Sequence changes in a minibinder against an Actinomycetes SRPBCC family protein

Target, an SRPBCC family protein: MRSTAEVSVAAVIEAEPKAVYERVADVASMGRWSPECVRTAAGVGPAPVGAEFKGTNKGPSGRSWSTRCRVMVARPGERFTFRVRFWGMPVATWDYRFRPVGDGTATEVTETAVDQRNRLLWFLGSAVSGVWDRSAHNAETMRETLERLRETLEAERRAG

Starting binder, 84 residues: MRRRPAFEIRVRERDDNGAFFERVTFRDRRAGVEVTLITYQPAGSPEPRRAIRDRDGRVLEFDSRDPREAAIARARELFDELRR

In silico complex, binder last:
């Protein structure tokens, strides 16, 4: 049964919203957080609205594929959104929301992926990546992304 | 063992026939605790069916008629109790 899915993962990170935002929006560093994205071709620093970048991904099959991304929303400390296309076809929209919690020294980060693939791209992408349940796969990789981000930012806060 | 921030994971899916599935999971890896609110609405059905299950699939609460946000809050409450 084929399905259209939206997956979100939320966690609290003990760092201020702008600090968390800056690491997420620095898309050149995405390979540090994402278990599926192995590298990006992008400018250094937080990407502005309209910035385009290329992501190279590797799935359980061991195969790699590249996608073209464009930043749609860039609101420091509040929201960062980019859309993903493959050969011009919609693949997904990724959205990050940052909400201050407590006295503003911590952030609830919500990472959301909305699958936008048509049936052909769903089938071919599943075969190439080796992922046939994209929702379950994304739930785990997105959780890991937030965990890696949290570990890094909280360690930096203790040191500095 | 100190309590740590939990992950909240939401998956919303609609199949080709229009049936709606949603899972809202609260997970604390260190405590080994997971609670999932499962919502299913068959195509054409006026109301969804909901259940709350633990990590092992055991039903903690069954057949809730609560609104979505209230059901989510209840699942979070159960999760918080189990990880204490």
């Amino acid at each position: 049964m084929r399905s259209t899915a939206e997956v979100s993962v939320a966690a609290v990170i003990e760092a201020e919203p702008k600090a968390v935002y800056e690491r997420v929006a620095d898309v050149a560093s995405m390979g540090r957080w994402s278990p599926e994205c192995v590298r990006t071709a992008a400018g250094v620093g937080p990407a502005p609205v309209g910035a385009e970048f290329k992501g190279t991904n590797k799935g359980p099959s061991g195969r790699s594929w590249s996608t073209r991304c464009r930043v749609m929303v860039a609101r420091p400390g509040e929201r960062f959104t980019f859309r993903v296309r493959f050969w011009g076809m919609p693949v997904a929209t990724w959205d990050y929301r940052f909400r201050p919690v407590g006295d503003g020294t911590a952030t609830e980060v919500t990472e959301t992926a909305v699958d936008q693939r048509n049936r052909l791209l769903w089938f071919l992408g599943s075969a190439v990546s080796g992922v046939w349940d994209r929702s379950a796969h994304n739930a785990e990789t997105m959780r890991e992304t937030l965990e890696r981000l949290r570990e890094t930012l909280e360690a930096e806060r203790r040191a500095g | 063992m100190r309590r740590r921030p939990a992950f909240e994971i939401r998956v919303r899916e609609r199949d080709d026939n229009g049936a709606f599935f949603e899972r809202v999971t609260f997970r604390d890896r260190r405590a080994g605790v997971e609670v999932t609110l499962i919502t299913y609405q068959p195509a054409g059905s006026p109301e969804p069916r909901r259940a709350i299950r633990d990590r092992d699939g055991r039903v903690l609460e069954f057949d809730s008629r609560d609104p979505r946000e209230a059901a989510i809050a209840r699942a979070r409450e159960l999760f918080d109790e189990l990880r204490r």

The binder's first strand paired with a target strand through backbone hydrogen bonds to target T4, E6, S8 and A10. The intervening binder side chains faced that strand and the helix carrying target S135, R143 and E147. Nothing was assayed: all structures and binding outcomes were computed. The starting binder served as the first lead.

The first design, F7->M + E8->R + I9->F, replaced residues touching target A11, R143 and E147 (binder F7), A10 (binder E8) and V9 (binder I9). Compared with the current lead, it was predicted to preserve affinity. Added contacts with target L146, E108 and A139 brought no net benefit, and the changes were dropped.

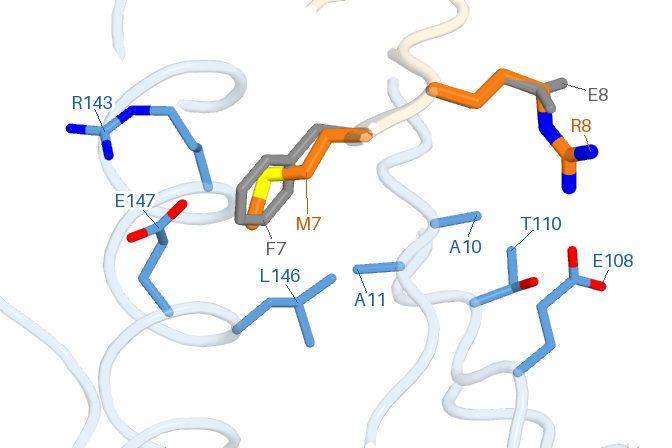
F7->M + E8->R near target A11, E108 and R143, with old side chains gray, new ones orange and target residues blue. Here and below, any dashes link polar atoms that lie close in one sampled model; the description keeps to bonds found in a majority of the models.

F7->Y added a hydroxyl to the ring lying against target A11, R143 and E147. The model put it on par with the current lead, which stayed. Tyrosine kept those contacts and reached target V9, suggesting that either ring fitted.

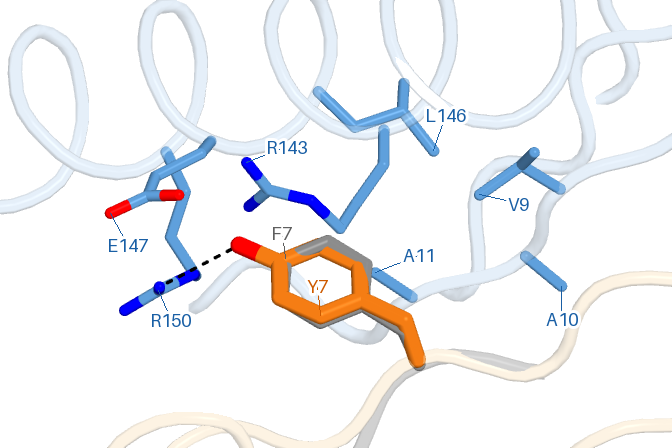
F7->Y beside target V9, A11, R143 and E147.

R10->M + R12->E + R14->M replaced arginines whose backbones bonded to target S8, E6 and T4. This variant was predicted to bind far less tightly and could not be placed reliably. Repulsion between binder E12 and target E6 was one possible cause.

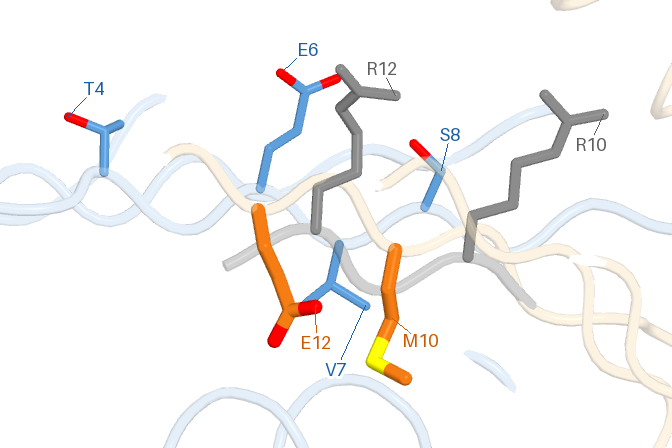
R10->M + R12->E opposite target T4, E6 and S8.

R12->W changed only the residue paired with target E6. It was predicted to reduce affinity sharply, leaving no dependable binding geometry. A bulky, neutral ring probably suited this acidic neighbor less than flexible, positive arginine did.

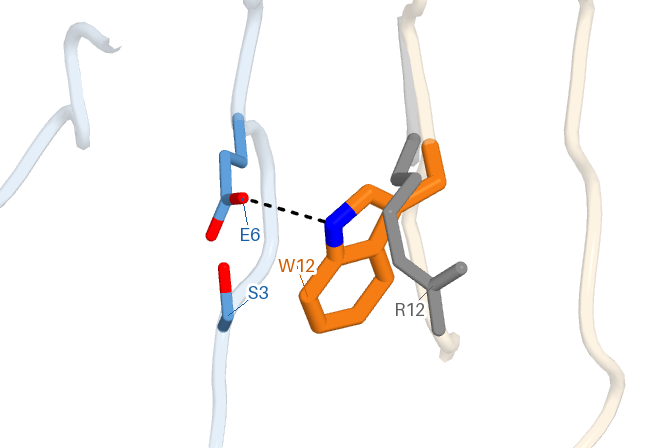
R12->W near target S3 and E6.

D15->N neutralized a residue that grazed target M1 and R2. Predicted binding was level with the current lead, and the change was not kept. Asparagine rested against target M1, and the charge here seemed unimportant.

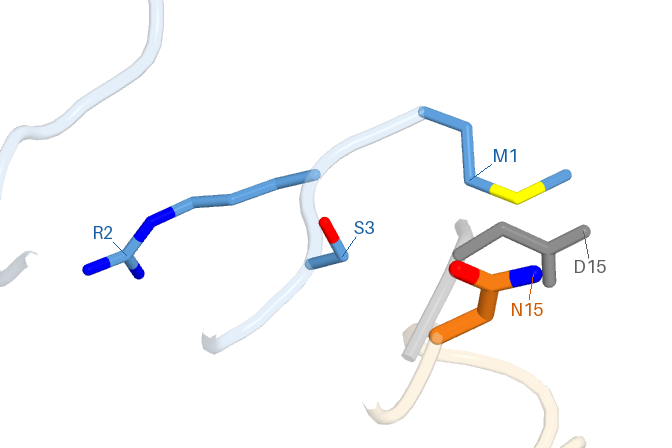
D15->N beside target M1, R2 and S3.

F7->Y + E8->V + R10->M altered the ring beside target A11, R143 and E147 and the residues paired with target A10 and S8. The variant was predicted to bind more tightly and became the current lead. Backbone pairing persisted, binder Y7 hydrogen-bonded to target E147, and binder M10 lay against target E6. Since tyrosine alone had made no difference, the gain probably required at least one other change, perhaps through methionine's packing or valine's preference for strands.

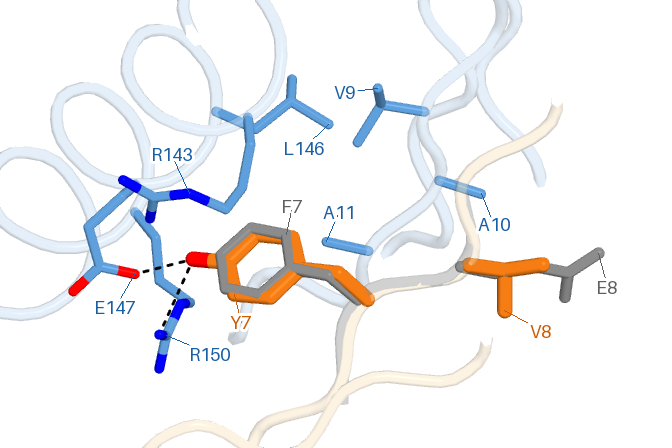
F7->Y + E8->V near target A10, A11, R143 and E147.

Y7->V + V11->S replaced the ring contacting target A11, R143 and E147 and the side chain resting on target V7. The pair was predicted to reduce affinity greatly, and no reliable complex emerged. Both changes removed nonpolar surface, so either could have been responsible.

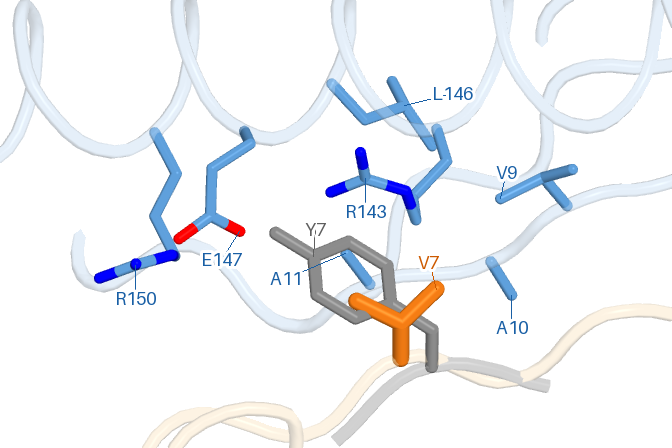
Y7->V beside target A11, R143 and E147.

V11->S was then made alone at the contact with target V7. It gave a far poorer predicted binder, again without a settled position. Serine was thus sufficient for a large loss, probably because a small polar group could not cover the target's valine.

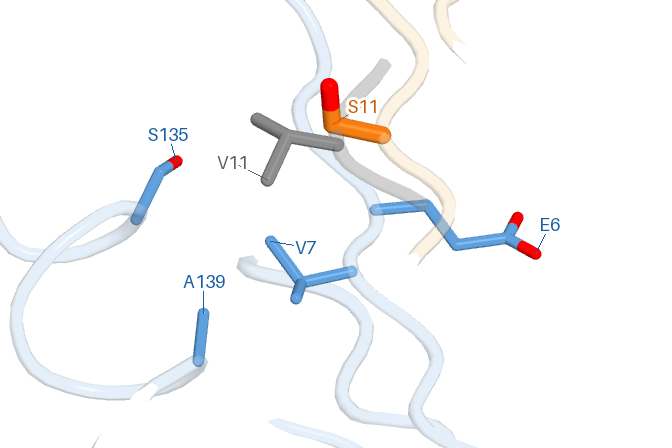
V11->S near target V7, S135 and A139.

Y7->A + M10->R + R58->E removed the ring at target A11, R143 and E147, restored arginine beside target E6 and S8, and altered a loop residue lacking steady contact. This variant was expected to bind far less tightly, and its placement was uncertain. Loss of the ring was the likeliest cause, since the starting binder had accommodated R10, but it was not tested separately.

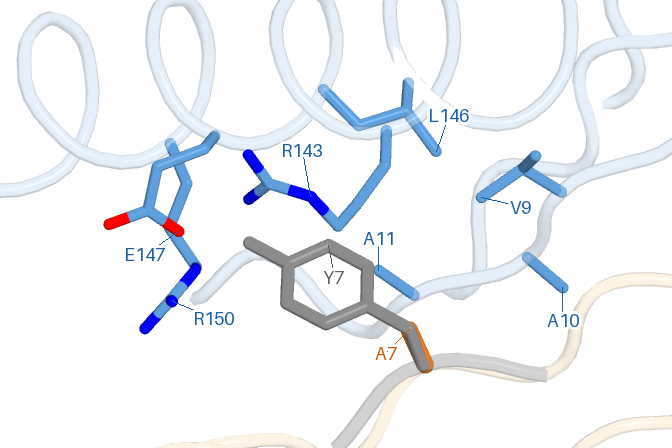
Y7->A, laid onto the earlier design's pose, near target A11, R143 and E147.

A6->V enlarged a residue that only brushed target A10 and A11. Compared with the current lead, it was predicted to enhance affinity, and it was carried forward. Contact remained marginal and did not explain the gain, although valine may have steadied the strand.

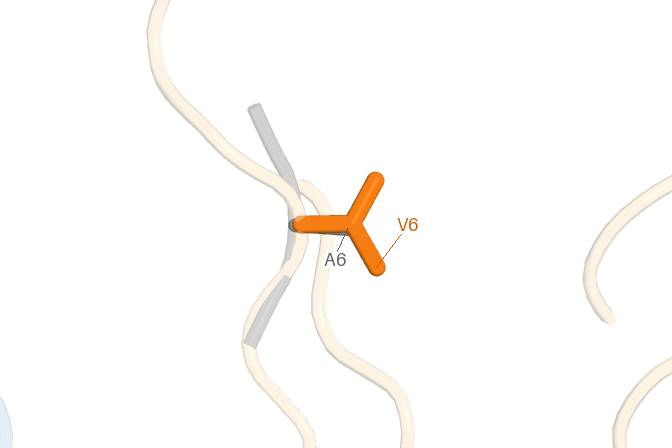
A6->V, with no target residue close enough to draw.

I9->T + R14->E changed the residue resting on target V9 and the one paired with target T4. The result was a poorer predicted binder, and the lead stood. Threonine still touched target V9, but binder E14 lost the backbone bond and merely skimmed target S3. New contacts from binder Y7 to target L146 and R150, and from binder R27 to target R143, did not compensate. A loosened strand end or reduced hydrophobic packing could have accounted for the loss.

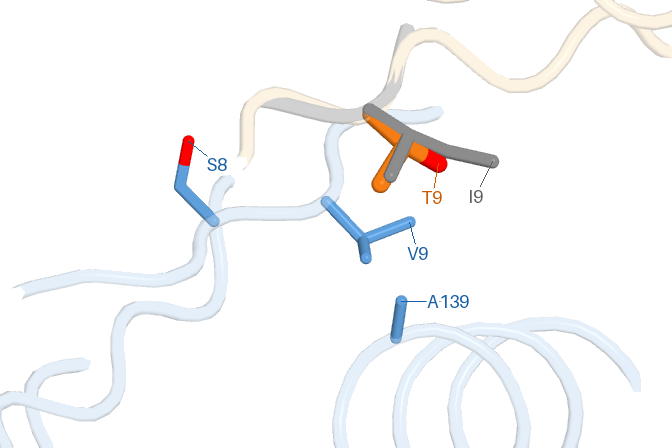
I9->T near target S8, V9 and A139.

R12->P + D16->E altered the partner of target E6 and a loop residue that bonded to the backbone of target R2 and formed a salt bridge with target R119. The variant was computed to bind far less tightly, with no trustworthy arrangement. Proline lacks the amide hydrogen used in strand pairing, making it the stronger suspect.

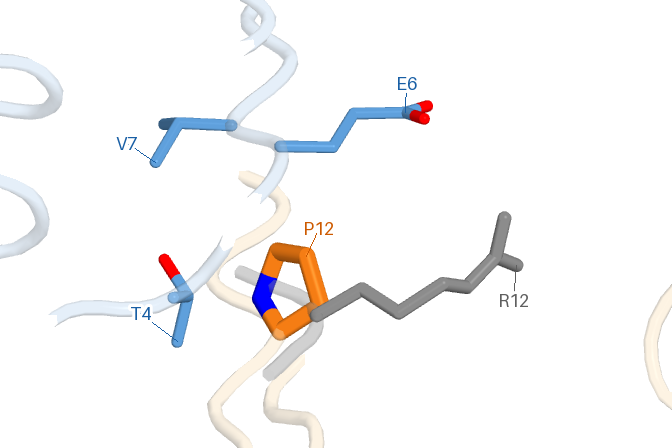
R12->P opposite target T4, E6 and V7.

P5->W + V11->I replaced residues lying against target R150 and V7, respectively. The pair was predicted to enhance affinity and became the current lead. Tryptophan scarcely reached target R150, whereas isoleucine kept target V7 and extended to target S135 and A139. Binder R4 also gained a salt bridge to target E154, while approaching the like-charged target R150. Fuller packing between the target's strand and helix would fit the earlier serine result, although neither change was isolated.

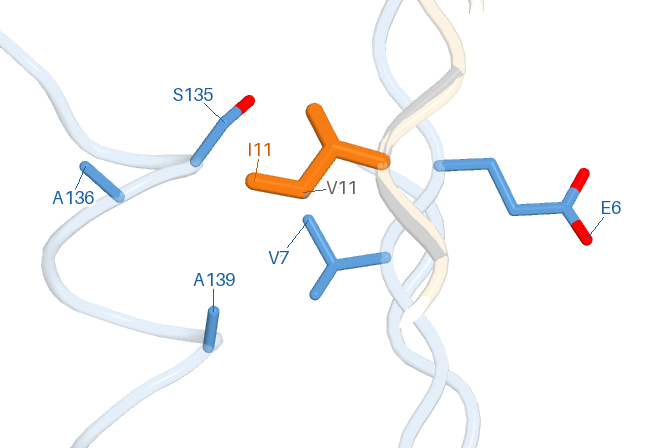
V11->I among target V7, S135, A136 and A139.

D15->N + A31->T changed a residue in faint contact with target M1, R2 and S3 and another with no steady contact. Modelled binding was on par with the current lead, which was retained. Asparagine again met target M1, and threonine stayed off the interface. Hydrogen bonds from binder Y7 to target E147 and binder D16 to target R2 reappeared without evident benefit.

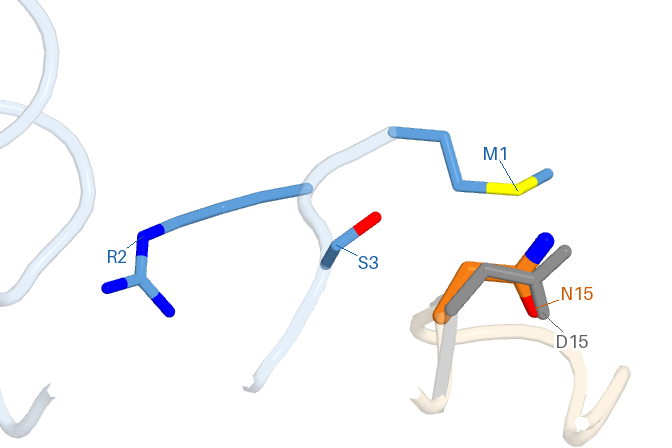
D15->N near target M1, R2 and S3.

R4->K + Y7->W + R12->M replaced arginines salt-bridged to target E154 and E6, along with the ring on target A11 and R143. This variant was predicted to bind far less tightly. Lysine formed a backbone hydrogen bond with target R150, tryptophan added target V9, L146 and E147, and methionine kept the strand pairing. However, both salt bridges vanished, as did that between binder R27 and target E140. Binder I11 lost target A139, and binder R29 lost its packing against target R143. These losses plausibly outweighed the larger ring's contacts.

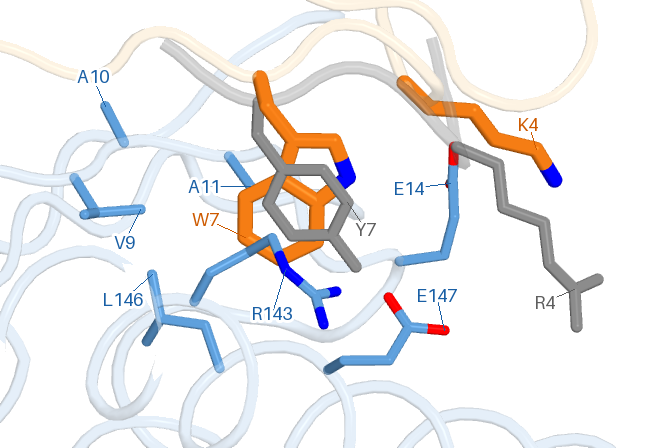
Y7->W + R4->K near target A11, E14, R143 and E147.

The best design carried P5->W + A6->V + F7->Y + E8->V + R10->M + V11->I. It was predicted to bind far better than the starting binder, with a confidently modelled interface.

Its sequence was: MRRRWVYVIMIRERDDNGAFFERVTFRDRRAGVEVTLITYQPAGSPEPRRAIRDRDGRVLEFDSRDPREAAIARARELFDELRR

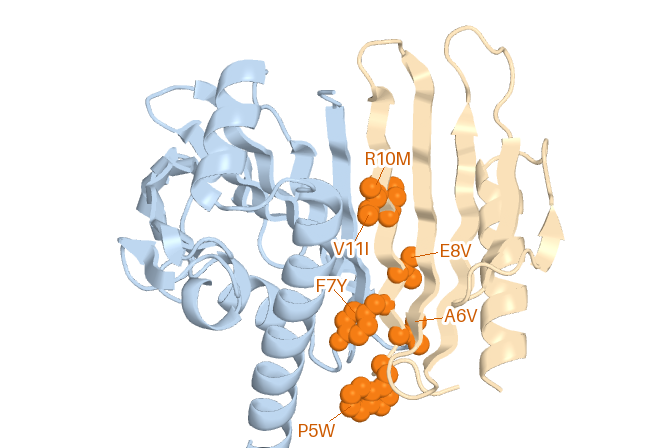
The final complex, with the target pale blue, the binder pale orange and side chains differing from the start as orange spheres.

Overall, the predictions favored a binder strand paired with the target at binder positions 8, 10, 12 and 14. Its packing face did best with tyrosine at 7 (phenylalanine was comparable) and isoleucine at 9 and 11. Valine at 6 helped, while valine at 8, methionine at 10 and tryptophan at 5 were supported only in combinations. Arginine was favored at 12, opposite target E6, as every design replacing it fared far worse. Salt bridges from binder R3, R4, D16, R27 and R29 to target E14, E154, R119, E140 and E147, respectively, framed the interface. The predictions argued against serine at binder position 11 and, less directly, against small residues at 7, threonine at 9, glutamate at 14 and proline within the paired strand.